# Mutating a minibinder against a Flammeovirga DinB-like protein

The target, a DinB-like domain-containing protein from Flammeovirga: MKKKDLPFMPEYFDRYIDLCEDKDIVDVLSETLVNINEDSVEKMRALGTKVYETGKWTISDIIQHIIDTERILSYRALRFAREDKSEINGFEENDYAVTAQGYQRDFDELVAEFQAVRMGTIALFKSFTDEMKQQEGVASGLKTNVLALGFTIAGHQLHHANVIRERYFPILEK

The starting binder, 65 residues long: RELTPEQREIPEAYERARELRRQLRREDPDNPAAYTAGDAPDAGDNPDALFSEAGVEYLRRRARR

Predicted starting complex, target first:
């Protein structure tokens, strides 16, 4: 199922979903995993703990946040695909970052964890029927659907990749 | 693993930002700085705000203006 097959666009989710190509969700998840190329990883490694403004997340904290968000969104997708109608609470990403202390983690371990989590997400979405991908639920007070959660996982990664490229990579040129 | 000097300053900055956000949500809940993501370039330009109930309520209030 592609972006054009969304049952509806969830309120505010266009900010992530519009970053994705109009391809099958499994292909989008697989391609965004592969799109972490060696040059981008080397630039992120070279940054270390450098930030473009005091108090901004380090690269490792951004990757930790991407991982945490993907786990949470995949959990939501699983529950809604199983027709669990219970509403799911939101989360505070900044509070998660304080507790996670991603800046203390080894960068290569974080990249490996991202890849492992994405492989689990790919397997999960491969297992879903088209009817399962159309299932709806409420998370953070917002109505959403399983297919939209899949594209949000990919689009959320792409969003933070754009922030890194636009705001963090220029630090290396100074 | 032992923190570098720069890494020792990171948790202090994160805690200051957390406390500021809590204060703003109590005293000035429409202030965009109360909802800014840790890597966002501008206050209030945080698409991740949709992940929390407080952030969603903020986005809805902002949209009504």
């Amino acid at each position: 199922m592609k972006k054009k097959d969304l049952p509806f666009m969830p309120e505010y989710f266009d900010r992530y979903i519009d970053l994705c190509e109009d391809k099958d969700i499994v292909d989008v998840l697989s391609e965004t995993l592969v799109n972490i190329n060696e040059d981008s990883v080397e630039k992120m490694r070279a940054l270390g703990t450098k930030v473009y403004e005091t108090g901004k997340w380090t690269i490792s904290d951004i990757i930790q946040h991407i991982i945490d968000t993907e786990r949470i969104l995949s959990y939501r997708a699983l529950r809604f695909a199983r027709e669990d109608k219970s509403e799911i609470n939101g989360f505070e990403e900044n509070d998660y970052a304080v507790t996670a202390q991603g800046y203390q983690r080894d960068f290569d371990e974080l990249v490996a964890e991202f890849q492992a989590v994405r492989m689990g997400t790919i397997a999960l979405f491969k297992s879903f029927t088209d009817e399962m991908k159309q299932q709806e639920g409420v998370a953070s007070g917002l109505k959403t659907n399983v297919l939209a959660l899949g594209f949000t996982i990919a689009g959320h990664q792409l969003h933070h990749a754009n922030v890194i490229r636009e705001r963090y990579f220029p630090i290396l040129e100074k | 693993r032992e923190l570098t000097p720069e890494q020792r300053e990171i948790p202090e900055a994160y805690e200051r930002a957390r406390e500021l956000r809590r204060q703003l949500r109590r005293e000035d809940p429409d202030n965009p700085a109360a909802y800014t993501a840790g890597d966002a370039p501008d206050a209030g330009d945080n698409p991740d705000a949709l992940f929390s109930e407080a952030g969603v309520e903020y986005l809805r209030r902002r949209a009504r203006r």

The site spanned the target's Tyr12 to Tyr16 segment, a histidine cluster (His65, His156, His160), and a surface that included Trp57, Asn94 and Tyr103. The binder met it with three helices and a long loop joining the first two. All structures and binding effects described here were computational predictions, not measurements.

Each variant was built on the parent sequence, the best design up to that point, and compared with it. Mutated residues always belong to the binder.

## Serine in place of Gly38, glycine in place of Asp39, aspartate in place of Ala40, phenylalanine in place of Leu50

These mutations together were predicted to bind worse. In the long loop, Ser38 and Asp40 added hydrogen bonds to target Gly55 and His159, while Gly39 gave up the aspartate's bond to target His160. In the second helix, Phe50 extended to target Arg15 and Leu142, but binder Asp48 also lost its bond to His160. No single cause could be separated out.

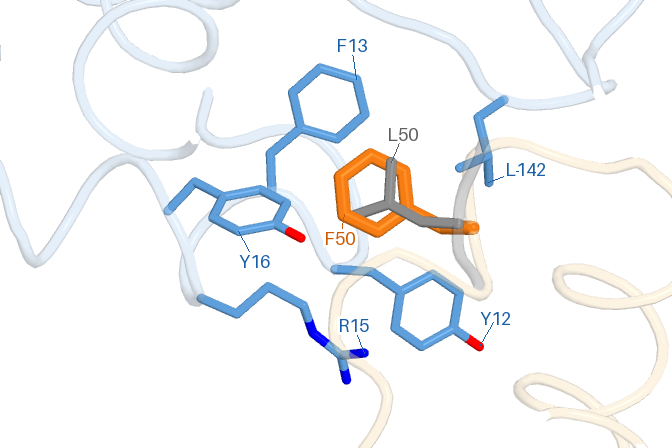
Phenylalanine in place of Leu50 near target Tyr12, Phe13, Arg15, Tyr16 and Leu142, with the old side chain gray, the new one orange and target residues blue. Each close-up shows one of several predicted models, with close polar atoms joined by dashes; only those that persist from model to model count as bonds in the text.

## Leucine in place of Gly38

The variant ranked lower. Leucine kept the backbone pairing with target Trp57 and rested against that residue, but lost the backbone hydrogen bond to target Asn94. Farther along, the binder's backbone bonds to target Ser140 disappeared. Glycine allows backbone shapes that other residues resist, and this loop may have needed that freedom.

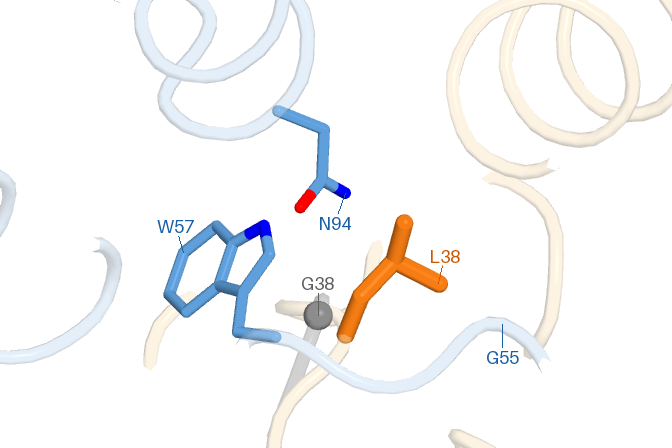
Leucine in place of Gly38, with target Gly55, Trp57 and Asn94.

## Methionine in place of Tyr14, arginine in place of Asp39, leucine in place of Pro41, threonine in place of Leu50

This combination was predicted to bind far worse, and no reliable complex emerged. In the parent sequence, Tyr14 of the first helix lay against target Trp57 and Tyr103 and hydrogen-bonded to target Asp61. Methionine lacks both the ring and the hydroxyl, a plausible liability, although the bulky cation at 39 or the other mutations could have contributed.

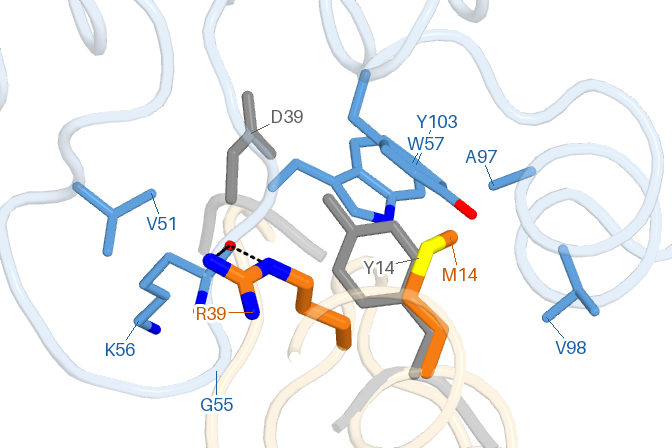
Methionine in place of Tyr14 and arginine in place of Asp39, with target residues including Trp57, Val98 and Tyr103.

## Phenylalanine in place of Arg25, glutamine in place of Asp48, tyrosine in place of Phe51, isoleucine in place of Leu59

The set was computed to be strongly unfavorable, leaving the binder without a dependable placement. Asp48 had hydrogen-bonded to the target's histidine cluster, and Phe51 had sat among target Tyr16, Leu73 and Phe91. Neutralizing the carboxylate or adding a hydroxyl to that largely nonpolar pocket may have been costly. Phe25 also could not replace the arginine's salt bridge to target Glu92.

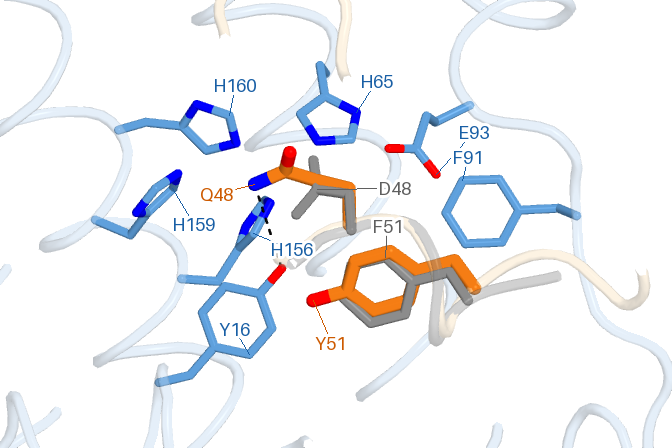
Tyrosine in place of Phe51 and glutamine in place of Asp48, with target residues including Tyr16, His65, Phe91, His156 and His160.

## Histidine in place of Arg60

This mutation was predicted to be helpful, and the variant became the parent sequence. In the third helix, arginine had formed a salt bridge with target Glu11 and a hydrogen bond to the backbone of target Gly141. Histidine gave up both, but stayed against target Tyr12 and added a side-chain hydrogen bond to it. A compact polar ring may have suited that tyrosine better than a long, flexible cation.

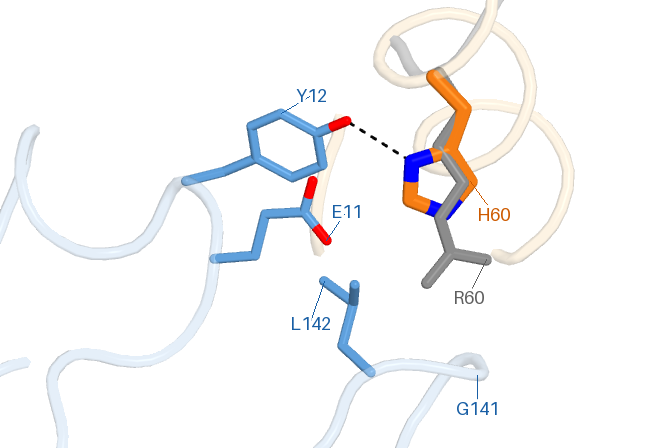
Histidine in place of Arg60, with target Glu11, Tyr12, Gly141 and Leu142.

## Arginine in place of Pro11, isoleucine in place of Leu50

The pair was predicted to bind more tightly, and both mutations were carried forward. Ile50 stayed against target Tyr12, Phe13 and Tyr16, exchanged contact with Arg15 for Leu142, and restored a backbone hydrogen bond to target Ser140. Arg11 only grazed target Tyr103, where proline had rested, yet the first helix gained a salt bridge from binder Arg22 to target Asp95. Either a better nonpolar fit or a resettled helix could have explained the gain.

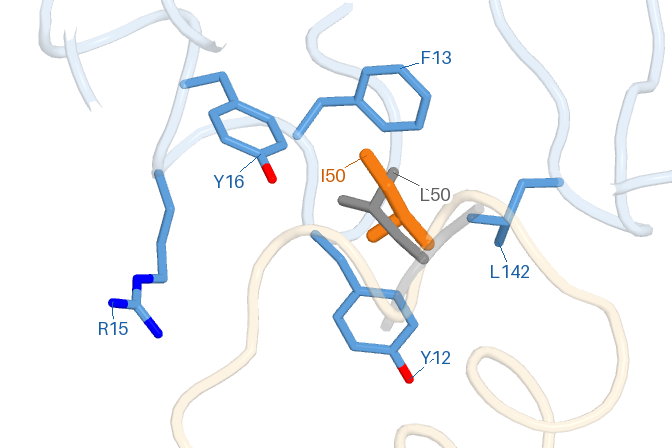
Isoleucine in place of Leu50, with target Tyr12, Phe13, Arg15, Tyr16 and Leu142.

## Asparagine in place of Ala17

The ranking stayed about the same, and the mutation was not kept. Alanine, in the first helix, had made no lasting contact, whereas asparagine hydrogen-bonded to the backbone of target Gly55. The new bond may only have replaced bonds to water.

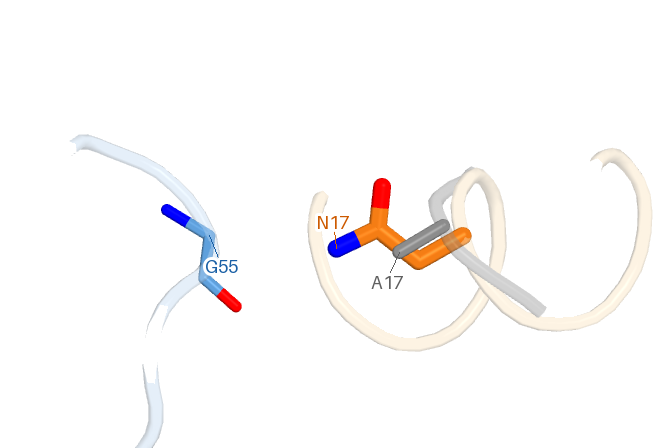
Asparagine in place of Ala17, with target Gly55.

## Serine in place of Arg1, methionine in place of Leu59

These mutations were predicted to be harmless but brought no gain, so the parent sequence stood. The terminal arginine had merely brushed target Gln104, and serine made no steady contact. Met59 lay against target Tyr12 as leucine had, adding a backbone hydrogen bond. Similar nonpolar side chains apparently served equally here.

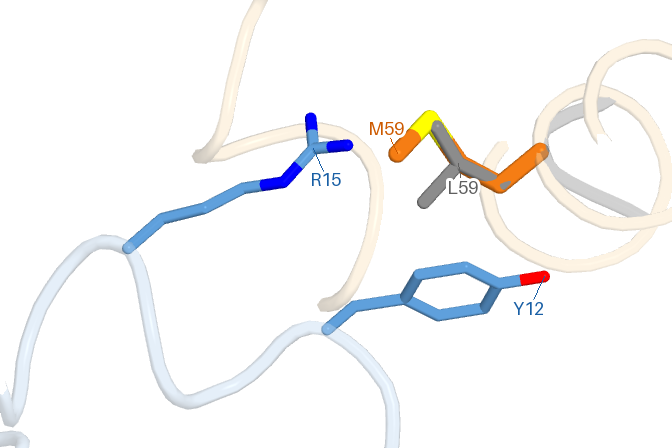
Methionine in place of Leu59, with target Tyr12 and Arg15.

## Valine in place of Ile10, isoleucine in place of Phe51

This variant ranked far lower. Val10, in the first helix, still touched target Tyr103, but Ile51 lost the phenylalanine's whole pocket and its backbone pairing with target Phe91, meeting only target His159. Position 51 was therefore the likelier cause: a short, branched side chain probably could not fill a space suited to a flat ring.

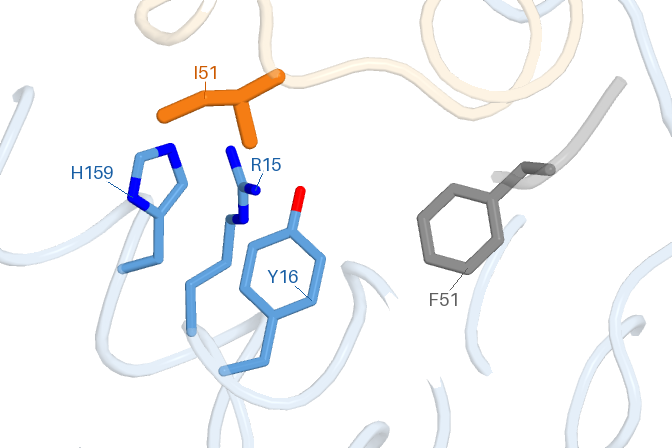
Isoleucine in place of Phe51, with target Arg15, Tyr16 and His159, and the old binder laid onto the new pose.

## Glutamate in place of Gln7, serine in place of Thr36, glycine in place of Ala40, tyrosine in place of Glu53

Binding was predicted to be much weaker, and the binder shifted on the target. Glu7 kept the contacts with target Tyr103 and Gln104, while Ser36 moved from target Asn94 to Glu92. Gly40 lost its backbone bonds to target Tyr52 and Lys56, binder Gly38 came away from target Trp57, and Tyr53 abandoned target Gly90 and Ser140. A loosened loop or an oversized residue at the start of the third helix may have driven the shift.

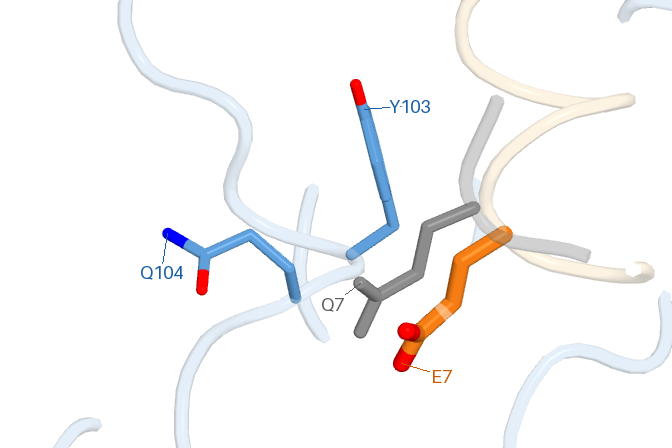
Glutamate in place of Gln7, with target Tyr103 and Gln104.

## Methionine in place of Ala40, lysine in place of Leu59

The two mutations were predicted to be very harmful, and the model found no convincing binding arrangement. Ala40 had held its backbone close to target Tyr52 and Lys56, perhaps leaving little room for methionine. Lysine also placed a charge where leucine had covered target Tyr12.

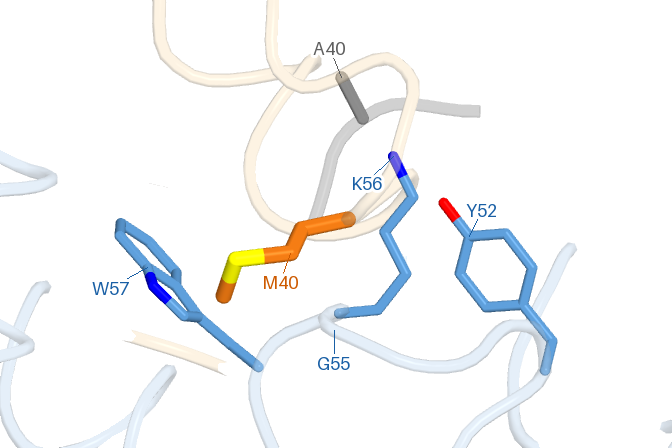
Methionine in place of Ala40, laid onto the earlier design's pose, with target Tyr52, Gly55, Lys56 and Trp57.

## Tyrosine in place of Arg1 and of Leu3, lysine in place of Pro47, glutamine in place of Ser52

The variant fell far below the parent sequence in rank, with no trustworthy complex to inspect. Pro47 had opened the second helix against target Arg15, Tyr16 and His159, so lysine may have cost rigidity while bringing positive charge near an arginine. Ser52 had hydrogen-bonded to target Glu92, and the mutated terminus had lain by target Gln104; their share was unknown.

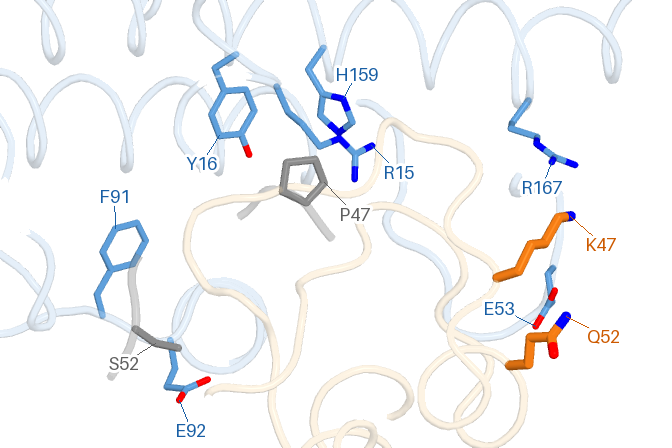
Lysine in place of Pro47 and glutamine in place of Ser52, laid onto the earlier design's pose, with target residues including Arg15, Tyr16, Glu92 and His159.

## Serine in place of Val56, tryptophan in place of Leu59

This third-helix pair was computed to be unfavorable. Ser56 still touched target Leu142 and added a hydrogen bond to the backbone of target Ser140, while Trp59 reached target Arg15 as well as Tyr12. These added contacts did not explain the decline, though serine offered the leucine less nonpolar surface than valine had.

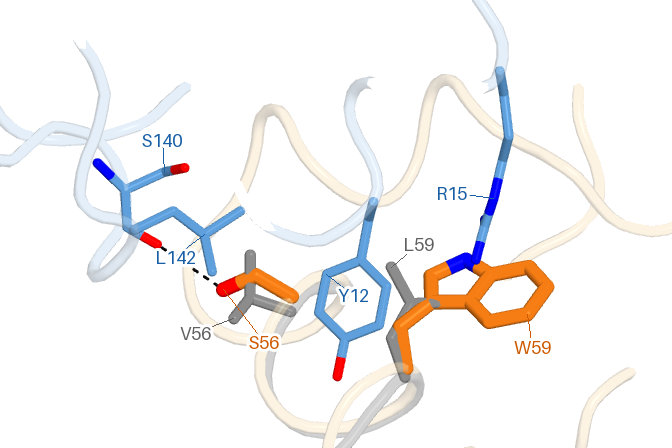
Tryptophan in place of Leu59 and serine in place of Val56, with target Tyr12, Arg15, Ser140 and Leu142.

## Leucine in place of Arg18

Predicted binding was essentially unchanged, and arginine was retained. This first-helix position traded contact with target Val98 for Asn94 and Asp95, suggesting that it did not depend on a positive charge.

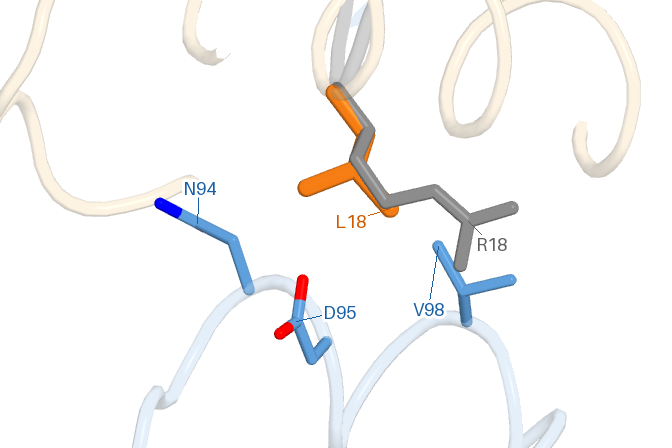
Leucine in place of Arg18, with target Asn94, Asp95 and Val98.

## Serine in place of Glu6, lysine in place of Ile10, arginine in place of Pro41, lysine in place of Asp48

Together these were predicted to bind far worse, and the binder's position became uncertain. Lys48 reversed the charge facing the target's histidines and could not accept hydrogen bonds as aspartate had, making it a leading suspect. However, Arg41 also put a cation where proline had met target Arg167, and the first-helix mutations altered residues that had touched target Thr49.

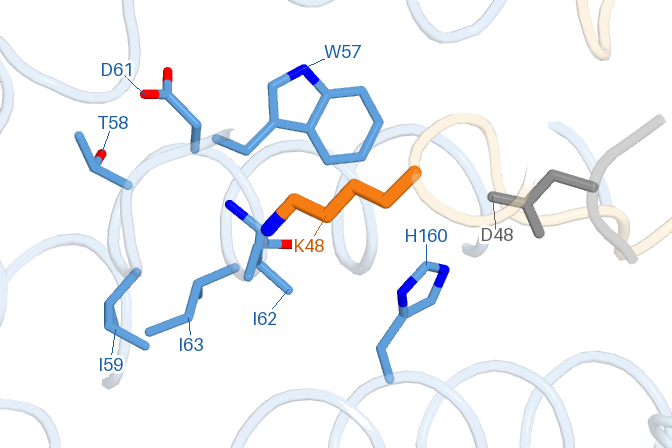
Lysine in place of Asp48, laid onto the earlier design's pose, with target residues including Trp57, Asp61, Ile62 and His160.

## Leucine in place of Gln7, alanine in place of Tyr14, valine in place of Ala37, leucine in place of Pro41

This variant ranked lower. Ala14 lost the tyrosine's contacts with target Trp57, Thr58, Asp61 and Tyr103, and Leu7 only skimmed Tyr103. In the loop, Val37 gained contact with target Trp57 and Glu93, and Leu41 stayed against target Arg167. The weakened hold of the first helix probably outweighed those gains.

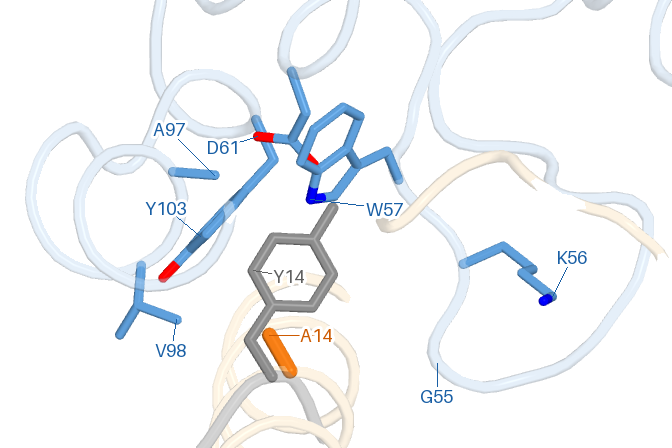
Alanine in place of Tyr14, with target residues including Trp57, Asp61 and Tyr103.

## Glutamate in place of Gln7, serine in place of Thr36, glycine in place of Asp39, asparagine in place of Glu53

The combination was predicted to bind better and became the parent sequence. Glu7, Ser36 and Asn53 preserved their predecessors' contacts, including Asn53's hydrogen bond to the backbone of target Gly90. Gly39 gave up a bond to target His160 and close contact with target Trp57, Ile62, Val163 and Tyr168, while binder Arg18 gained a salt bridge to target Asp95.

Removing a carboxylate from largely nonpolar surroundings may have helped, but Gly39 had also appeared in a lower-ranked variant, and its effect was never isolated. The return of Glu7 and Ser36 suggested that their earlier setback had involved Gly40 or Tyr53.

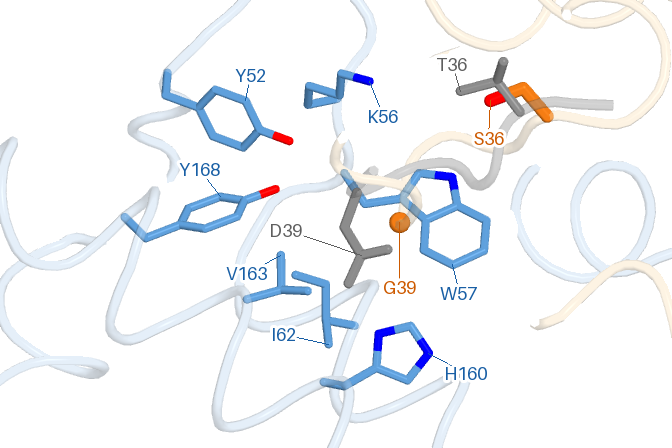
Glycine in place of Asp39 and serine in place of Thr36, with target residues including Trp57, Ile62, His160, Val163 and Tyr168.

## The resulting design

The best design overall: RELTPEEREIREAYERARELRRQLRREDPDNPAAYSAGGAPDAGDNPDAIFSNAGVEYLHRRARR

It carried Glu7, Arg11, Ser36, Gly39, Ile50, Asn53 and His60. It ranked far above the starting binder, and its interface was predicted with confidence.

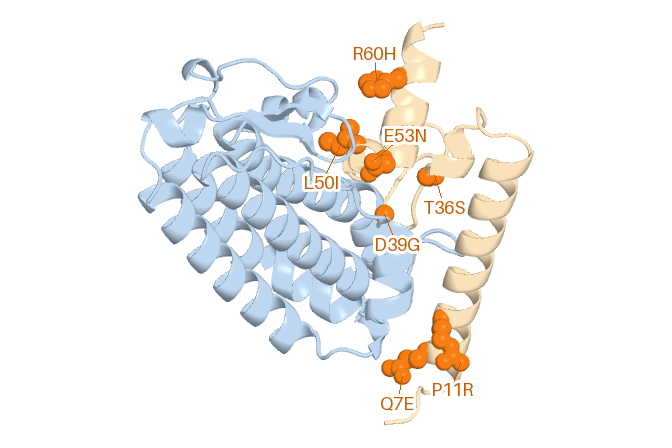
The whole final complex, with the target pale blue, the binder pale orange and side chains that differ from the start as orange spheres.

## What the predictions favored

The predictions favored a second helix with proline at 47, a carboxylate at 48 facing the target's histidines, and phenylalanine at 51 in the pocket formed by target Tyr16, Leu73 and Phe91. In the first helix, they favored tyrosine at 14, lying against target Trp57 and bonding to target Asp61. Every variant that replaced one of these ranked lower, although each carried other mutations too.

Around target Tyr12 and Leu142, the preferred residues were moderately sized and nonpolar at binder positions 50, 56 and 59, with histidine at 60. The long loop fared best with small residues, particularly Gly38 and Ala40, whose backbones bonded to the target. Positions 17 and 18 tolerated the substitutions tried.

The predictions argued against bulk at 38, against losing the ring at 14 or 51, and, less directly, against positive charge at 47 or 48. Extra contacts alone were no assurance of tighter predicted binding.